# Designing an antibody Fv against an Hpt domain-containing protein

Target, from a Pseudobdellovibrionaceae bacterium: MSGIDIPEEMKAKYIERRKQDYVACLDALNKNDFETFLRIGHQLKGNAASFGYDDLGLIAAELENAARAQNLSQIKSLLSKFENFLKNK

Starting Fv, numbered sequentially along each chain: VH: QVQLQQSGAELMKPGASVKISCKATGYTSTVYFAEWVKQRPGHGLEWIGEILTFAGVTHYNEKFKGKATFTADKSSNTAYMQLSSLTSEDSAVYYCARAFDTDDDSQYYWGQGTSVTVSS VL: DIKMTQSPSSMYASLGERVTITCKASQDIQESLNWFQQKPGKSPKTLIYRTSNLGDGVPSRFSGSGSGQDYSLTISSLEYEDMGIYYCLQDFQYPLTFGSGTKLEIK

Co-folded model of the target and the binder:
Amino acid sequence: MSGIDIPEEMKAKYIERRKQDYVACLDALNKNDFETFLRIGHQLKGNAASFGYDDLGLIAAELENAARAQNLSQIKSLLSKFENFLKNK
Amino acid sequence: QVQLQQSGAELMKPGASVKISCKATGYTSTVYFAEWVKQRPGHGLEWIGEILTFAGVTHYNEKFKGKATFTADKSSNTAYMQLSSLTSEDSAVYYCARAFDTDDDSQYYWGQGTSVTVSS
Amino acid sequence: DIKMTQSPSSMYASLGERVTITCKASQDIQESLNWFQQKPGKSPKTLIYRTSNLGDGVPSRFSGSGSGQDYSLTISSLEYEDMGIYYCLQDFQYPLTFGSGTKLEIK
């Protein structure tokens, strides 16, 4: 199903689940837990485009890369972008 | 243009606490990391820690745990640092800096500094 | 903790001279390296972020380069206004750590 065909209620539920992922990312930042960033980045890279959120998909792909590299400054930059994406939804 | 305005100089007695503010203006984003930095004469720059101001998430340099406490007020775009149990070693200029803003990613913007002098 | 070894600690140079200041990290910091300038009595100002990106309002005579553990700041032609202390900062991992600074004076 393309993003054009997805009901608004399903998009809203998708976004609410992503807010939970963002909270998990904040916890991971406190714990220096790169594995959580890697998992969330990978998962969102795989599904964001299907909901019409190509911008989130790009953020997620970069988050996966930054997590694999264990690069704190890149992760902090991407978390700011992720939060900004969510507050505009 | 982004500006960080810090609270004024403080003259303090040993054992007291002081709270320094850092107000951010001139930008459209409320999501950023506020960094706190200590500078003593002859000692260069030393990172104290940070706060992600929107979420209140903090990270402290282990050296300053128990000395520094960070808070933020999202509604006024103001970050705070409290220094407790002051000694002469805490006499320094303290800077706040802002980074990782969604509008101006990765670049640090610095406040003007707050001088804290601890004397008997 | 990542140690940042900055050199030289101080230097004198002539107007128009090419100046290079270096920072060596104790491990690979993947270009997560920033340069700041601090003039007497002033707060630091960002010159370079993420190794090679010029900060807002910074003259093009400033440039940064490096990778891995080795980074440098270059002033292509020294101006009188460039006097001050230069610091590097790694933000690759906690805790964030600064170099000890380079004091630049003009003959």

All structures and binding changes here are predicted, not measured.

## Step 1: isoleucine in place of VH Val57, valine in place of VL Phe92

Problem: VH Val57 touches target Leu26; VL Phe92 meets target Gln70, Asn71 and Leu72. (Residues without VH or VL are the target's.) Do these edits strengthen, weaken or preserve predicted binding?

Solution: They strengthen it, and both carry forward. The longer isoleucine also reaches Asn30, probably improving packing. Valine gives up Gln70 but keeps the backbone hydrogen bond to Leu72.

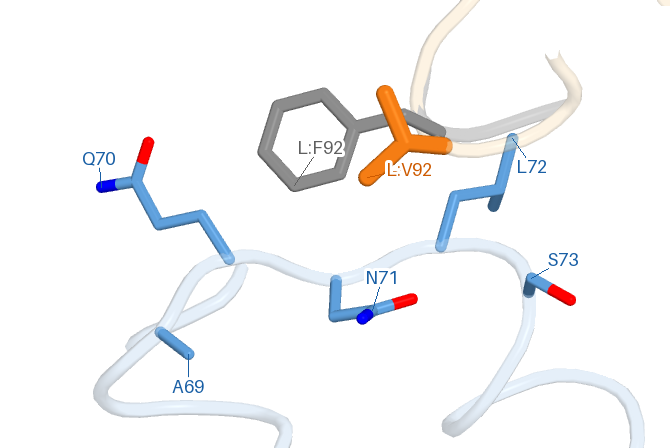
Valine in place of VL Phe92 near Asn71 and Leu72, with old side chain gray, new orange and target blue. Only one of the repeated predictions is pictured each time, with dashes for its possible hydrogen bonds; the text goes by what most predictions agree on, which may be fewer bonds.

## Step 2: isoleucine in place of VH Thr102, methionine in place of VL Val92

Problem: VH Thr102 has no lasting contact; VL Val92 meets Asn71 and Leu72. Gain, loss or wash?

Solution: A predicted loss. Isoleucine reaches Asn84 and methionine keeps valine's contacts, but VL Gln30 stops packing against Asn71, perhaps disturbed by its new neighbor.

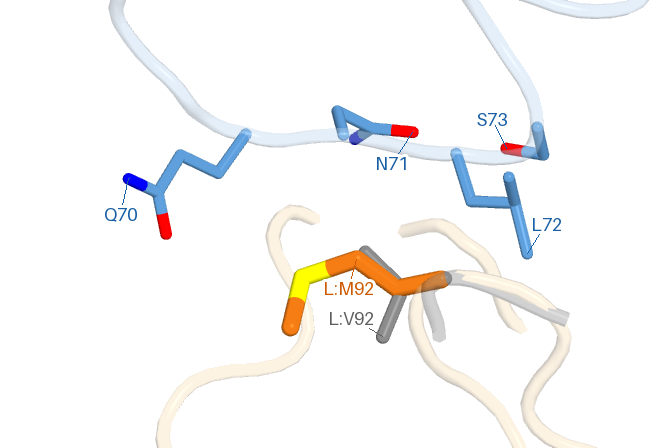
Methionine in place of VL Val92, near Asn71 and Leu72.

## Step 3: tyrosine in place of VL Arg50, threonine in place of VL Tyr94

Problem: VL Arg50 grazes Ser73 and Ser77; VL Tyr94 rests on Leu72. Would the Fv become a poorer binder?

Solution: Yes, far poorer by prediction. The new tyrosine hydrogen-bonds to Gln74, but threonine seems too short to cover hydrophobic Leu72.

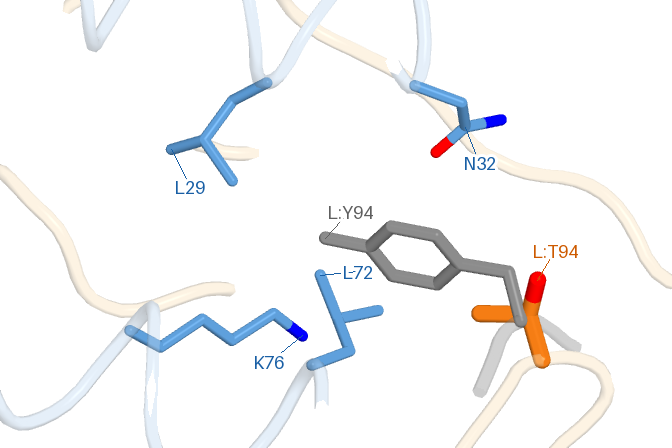
Threonine in place of VL Tyr94, near Leu72.

## Step 4: methionine in place of VH Val31, phenylalanine in place of VL Gln93

Problem: VH Val31 touches Glu83; VL Gln93 brushes Leu72. Is the edited binder weaker?

Solution: Yes, much weaker as modelled. Methionine reaches Leu26, Leu79 and Ser80, while phenylalanine hardly engages. VH Glu35 loses Lys76 and VH His59 loses Leu29, so the added bulk may shift the fit.

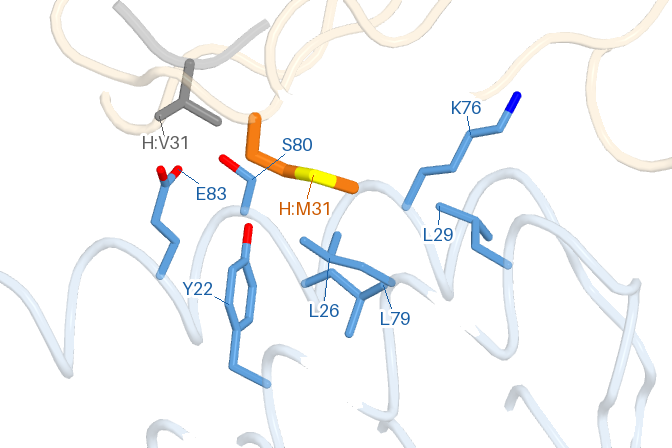
Methionine in place of VH Val31, near Leu79 and Ser80.

## Step 5: leucine in place of VH Phe33, proline in place of VH Glu50

Problem: VH Phe33 lies against Leu29 and Lys76; VH Glu50 forms a salt bridge with Lys76. How does predicted affinity change?

Solution: It probably falls sharply. No reliable pose emerges, so new contacts are unknown, but proline cannot balance lysine's charge and may distort the backbone.

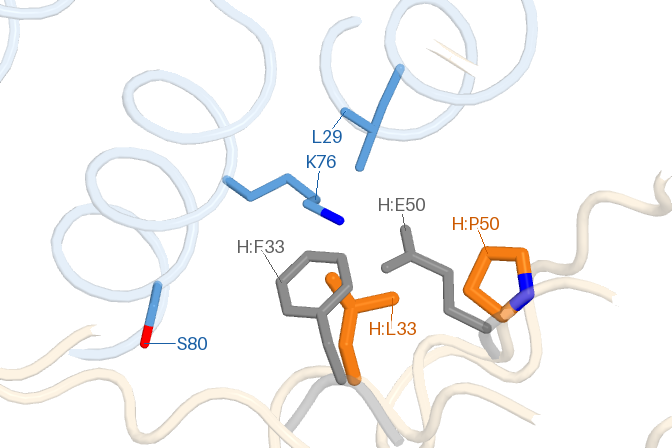
Leucine and proline in place of VH Phe33 and Glu50, near Lys76.

## Step 6: glutamate in place of VH Phe33, alanine in place of VH Leu52

Problem: VH Phe33 covers Leu29 and Lys76; VH Leu52 skims Leu26 and Leu29. Is the binder's hold compromised?

Solution: Yes, severely, by prediction. Glutamate pairs with Lys76 but abandons Leu29. A salt bridge apparently cannot repay the lost hydrophobic cover.

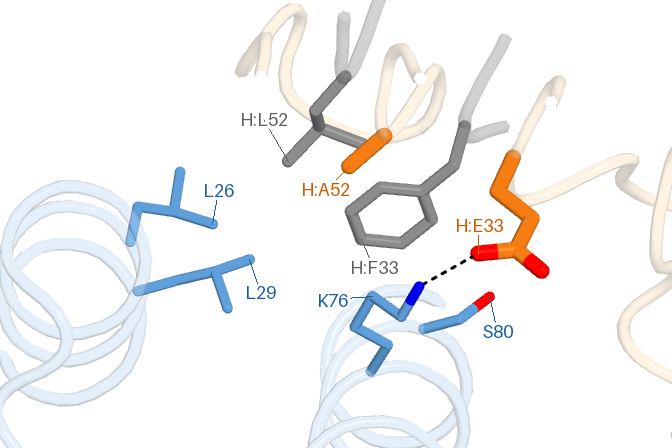
Glutamate and alanine in place of VH Phe33 and Leu52, near Leu29 and Lys76.

## Step 7: tyrosine in place of VH Phe54, arginine in place of VL Tyr94

Problem: VH Phe54 grazes Tyr22; VL Tyr94 rests on Leu72. Does binding strengthen, weaken or hold?

Solution: It weakens greatly, by this estimate. The new tyrosine finds no partner. Arginine keeps Leu72 and hydrogen-bonds to Asn32 and Leu29's backbone, but nearby Lys76 probably repels it.

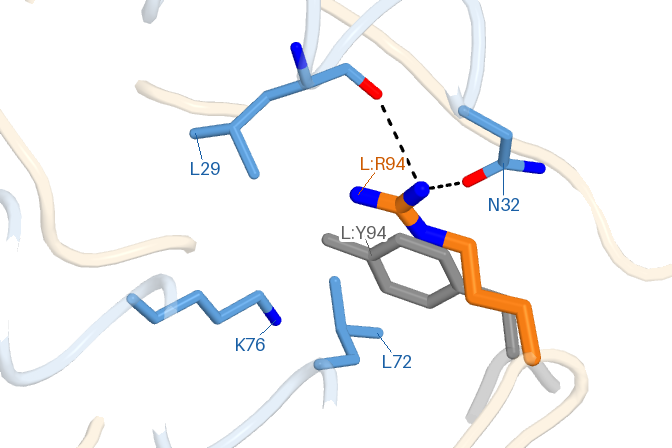
Arginine in place of VL Tyr94, near Asn32 and Lys76.

## Step 8: tyrosine in place of VH Phe33, glycine in place of VL Ser32

Problem: VH Phe33 covers Leu29 and Lys76; VL Ser32 brushes Asn71 and Ser73. Gain, loss or wash?

Solution: A computed loss. Tyrosine keeps the ring's contacts, whereas glycine loses serine's light touch and may loosen its loop.

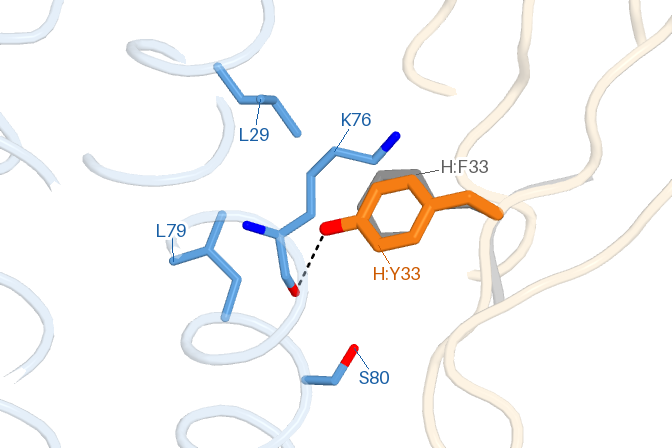
Tyrosine in place of VH Phe33, near Leu29 and Lys76.

## Step 9: leucine in place of VH Ala99, isoleucine in place of VH Asp101

Problem: In CDR-H3, VH Ala99 makes no lasting contact and VH Asp101 just reaches Ser80. Would the binder become poorer?

Solution: No, it is predicted to improve, and both edits stay. Leucine meets Lys76 and isoleucine meets Ser77 and Ser80, likely filling space along this helix.

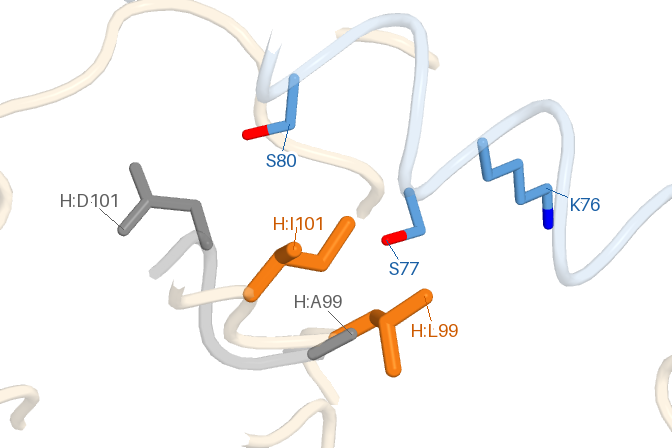
Leucine and isoleucine in place of VH Ala99 and Asp101, near Lys76, Ser77 and Ser80.

## Step 10: leucine in place of VH Phe33, alanine in place of VH Leu99

Problem: Both old residues touch Lys76, and VH Phe33 also covers Leu29. Is the edited binder weaker?

Solution: Yes, far weaker in the model. Neither smaller residue holds a contact, which likely leaves Leu29 and lysine's hydrocarbon stem poorly covered.

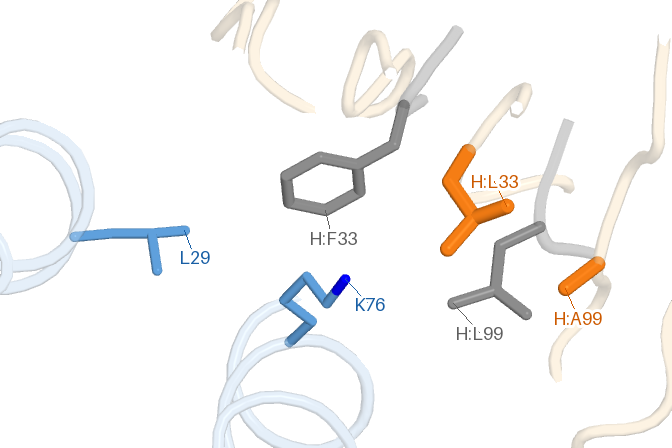
Leucine and alanine in place of VH Phe33 and Leu99, near Leu29 and Lys76.

## Step 11: tryptophan in place of VH Phe33, tyrosine in place of VH Leu52

Problem: VH Phe33 covers Leu29 and Lys76; VH Leu52 skims Leu26 and Leu29. How does predicted affinity change?

Solution: It probably drops steeply. Tryptophan adds a hydrogen bond to Ser80 and tyrosine one to Tyr22, but VH Phe54 leaves Leu26 and VH Val31 loses its contacts, suggesting crowding.

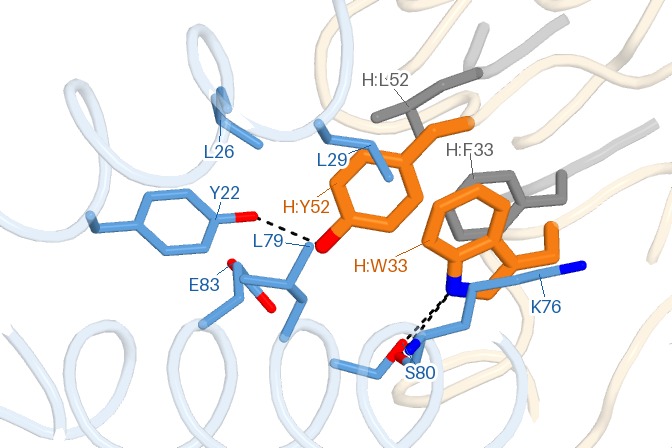
Tryptophan and tyrosine in place of VH Phe33 and Leu52, near Tyr22 and Ser80.

## Step 12: glycine in place of VH Asp103, tyrosine in place of VH Ser106

Problem: VH Asp103 grazes Lys81; VH Ser106 has no regular partner. Is the hold compromised?

Solution: Unlikely; it is expected to tighten, and both edits stay. Glycine still grazes Lys81. Tyrosine packs against Ser73 and hydrogen-bonds to it, as VL Arg50 also bonds there, apparently outweighing VH Glu35's lost salt bridge to Lys76.

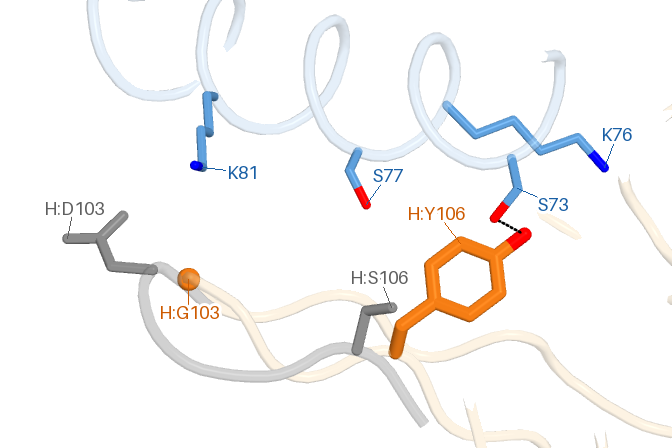
Glycine and tyrosine in place of VH Asp103 and Ser106, near Ser73 and Lys81.

## Step 13: tyrosine in place of VH Phe33, glutamate in place of VH Asp104

Problem: VH Phe33 covers Leu29 and Lys76; VH Asp104 pairs with Lys81. Does binding strengthen, weaken or hold?

Solution: It holds, by this estimate, and the best design so far stands. Ring and charge keep their partners, hinting that glycine contributed to step 8's loss.

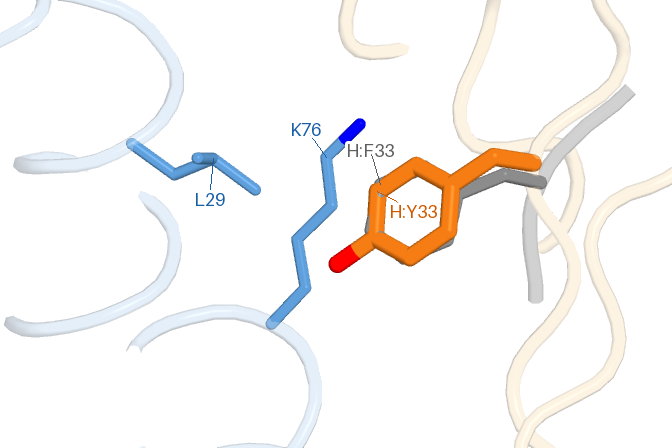
Tyrosine in place of VH Phe33, beside Leu29 and Lys76.

## Step 14: glycine in place of VH Ser29, glycine in place of VL Tyr94

Problem: VH Ser29 brushes Glu83 and Lys87; VL Tyr94 rests on Leu72. Gain, loss or wash?

Solution: A predicted loss. The VH glycine loses touch and the VL glycine scarcely reaches Leu72, again suggesting that this leucine needs cover.

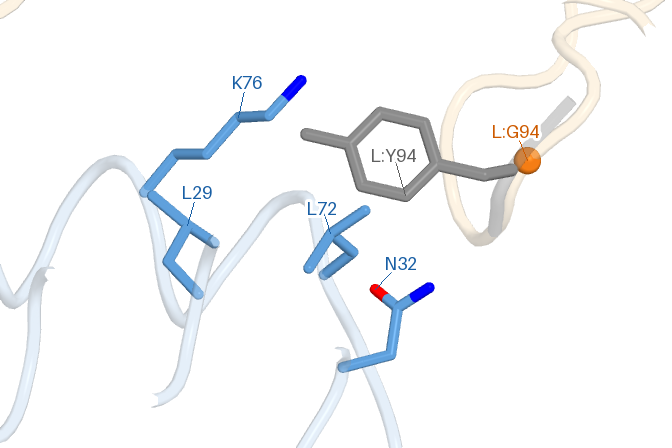
Glycine in place of VL Tyr94, near Leu72.

## Step 15: threonine in place of VH Ser29, isoleucine in place of VH Phe33

Problem: VH Ser29 brushes Glu83 and Lys87; VH Phe33 covers Leu29 and Lys76. Would the binder become poorer?

Solution: Yes, far poorer as computed. Threonine holds no contact and isoleucine keeps only Lys76, seemingly lacking the ring's reach.

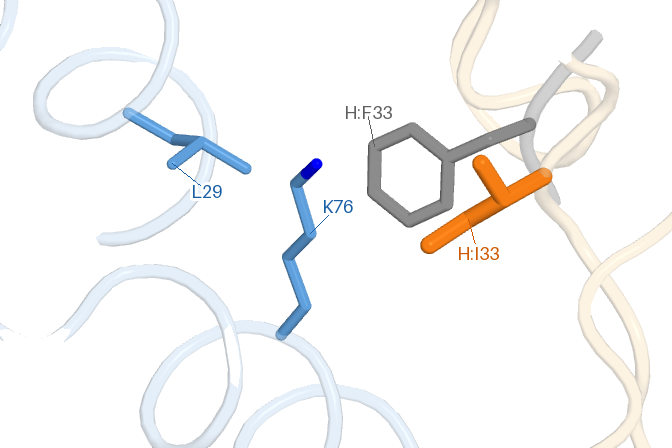
Isoleucine in place of VH Phe33, near Leu29 and Lys76.

## Step 16: phenylalanine in place of VH Tyr32, tryptophan in place of VH Ile101

Problem: VH Tyr32 has no lasting contact; VH Ile101 lies along Lys76, Ser77 and Ser80. Is the edited binder weaker?

Solution: Yes, by prediction. Phenylalanine stays unengaged. Tryptophan, perhaps too bulky, meets Lys81 instead, and VH Asp104 loses its salt bridge there.

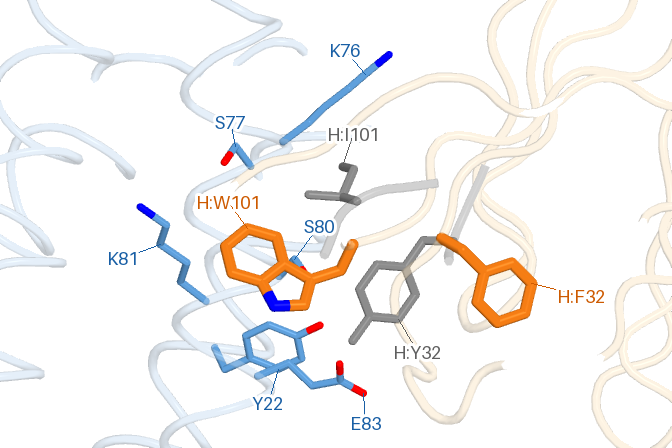
Phenylalanine and tryptophan in place of VH Tyr32 and Ile101, near Ser77 and Lys81.

## Step 17: glutamate in place of VH Tyr32, serine in place of VL Arg50

Problem: VH Tyr32 has no regular partner; VL Arg50 hydrogen-bonds to Ser73 and Ser77. How does predicted affinity change?

Solution: Probably little, so neither edit is kept. Neither newcomer engages the target, but VL Ser32 bonds to Ser73, perhaps compensating.

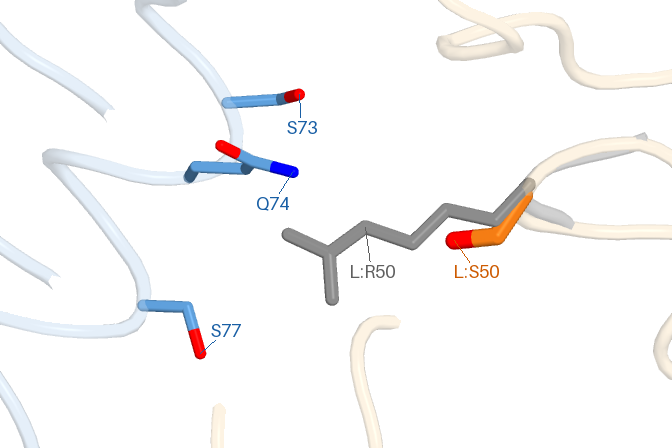
Serine in place of VL Arg50, near Ser73 and Ser77.

## Step 18: valine in place of VH Asp104, lysine in place of VL Tyr94

Problem: VH Asp104 pairs with Lys81; VL Tyr94 rests on Leu72. Is the hold compromised?

Solution: Yes, heavily, by prediction, though no trustworthy pose emerges. Valine cannot form the salt bridge, and the new lysine may repel Lys76.

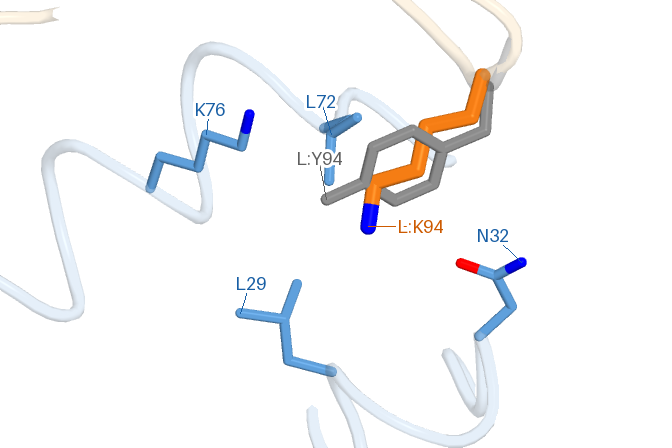
Lysine in place of VL Tyr94, overlaid on the earlier design's pose near Leu72 and Lys76.

## What this target wants

The best design combines steps 1, 9 and 12, and is predicted to bind far better than the start: VH: QVQLQQSGAELMKPGASVKISCKATGYTSTVYFAEWVKQRPGHGLEWIGEILTFAGITHYNEKFKGKATFTADKSSNTAYMQLSSLTSEDSAVYYCARLFITGDDYQYYWGQGTSVTVSS VL: DIKMTQSPSSMYASLGERVTITCKASQDIQESLNWFQQKPGKSPKTLIYRTSNLGDGVPSRFSGSGSGQDYSLTISSLEYEDMGIYYCLQDVQYPLTFGSGTKLEIK

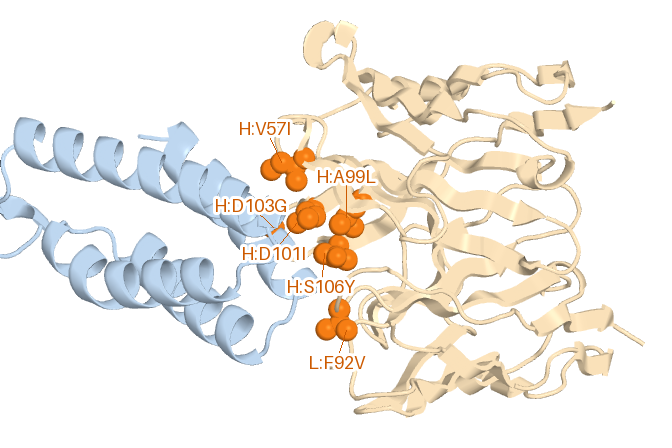
The final complex, target pale blue and binder pale orange, with changed side chains as orange spheres.

Edits came in pairs, so individual credit is inferred. The predictions favor phenylalanine, or possibly tyrosine, at VH 33 against Leu29 and Lys76, and tyrosine at VL 94 over Leu72. They favor acids at VH 50 and 104, facing Lys76 and Lys81, and medium-sized aliphatic residues at VH 57, 99 and 101. Tyrosine at VH 106, with glycine at VH 103, suits Ser73, while valine at VL 92 preserves the backbone bond to Leu72. VL Arg50 appears replaceable.

They disfavor losing the ring at VH 33, small or positive residues at VL 94, and tryptophan at VH 33 or 101, where new contacts come at the expense of established ones.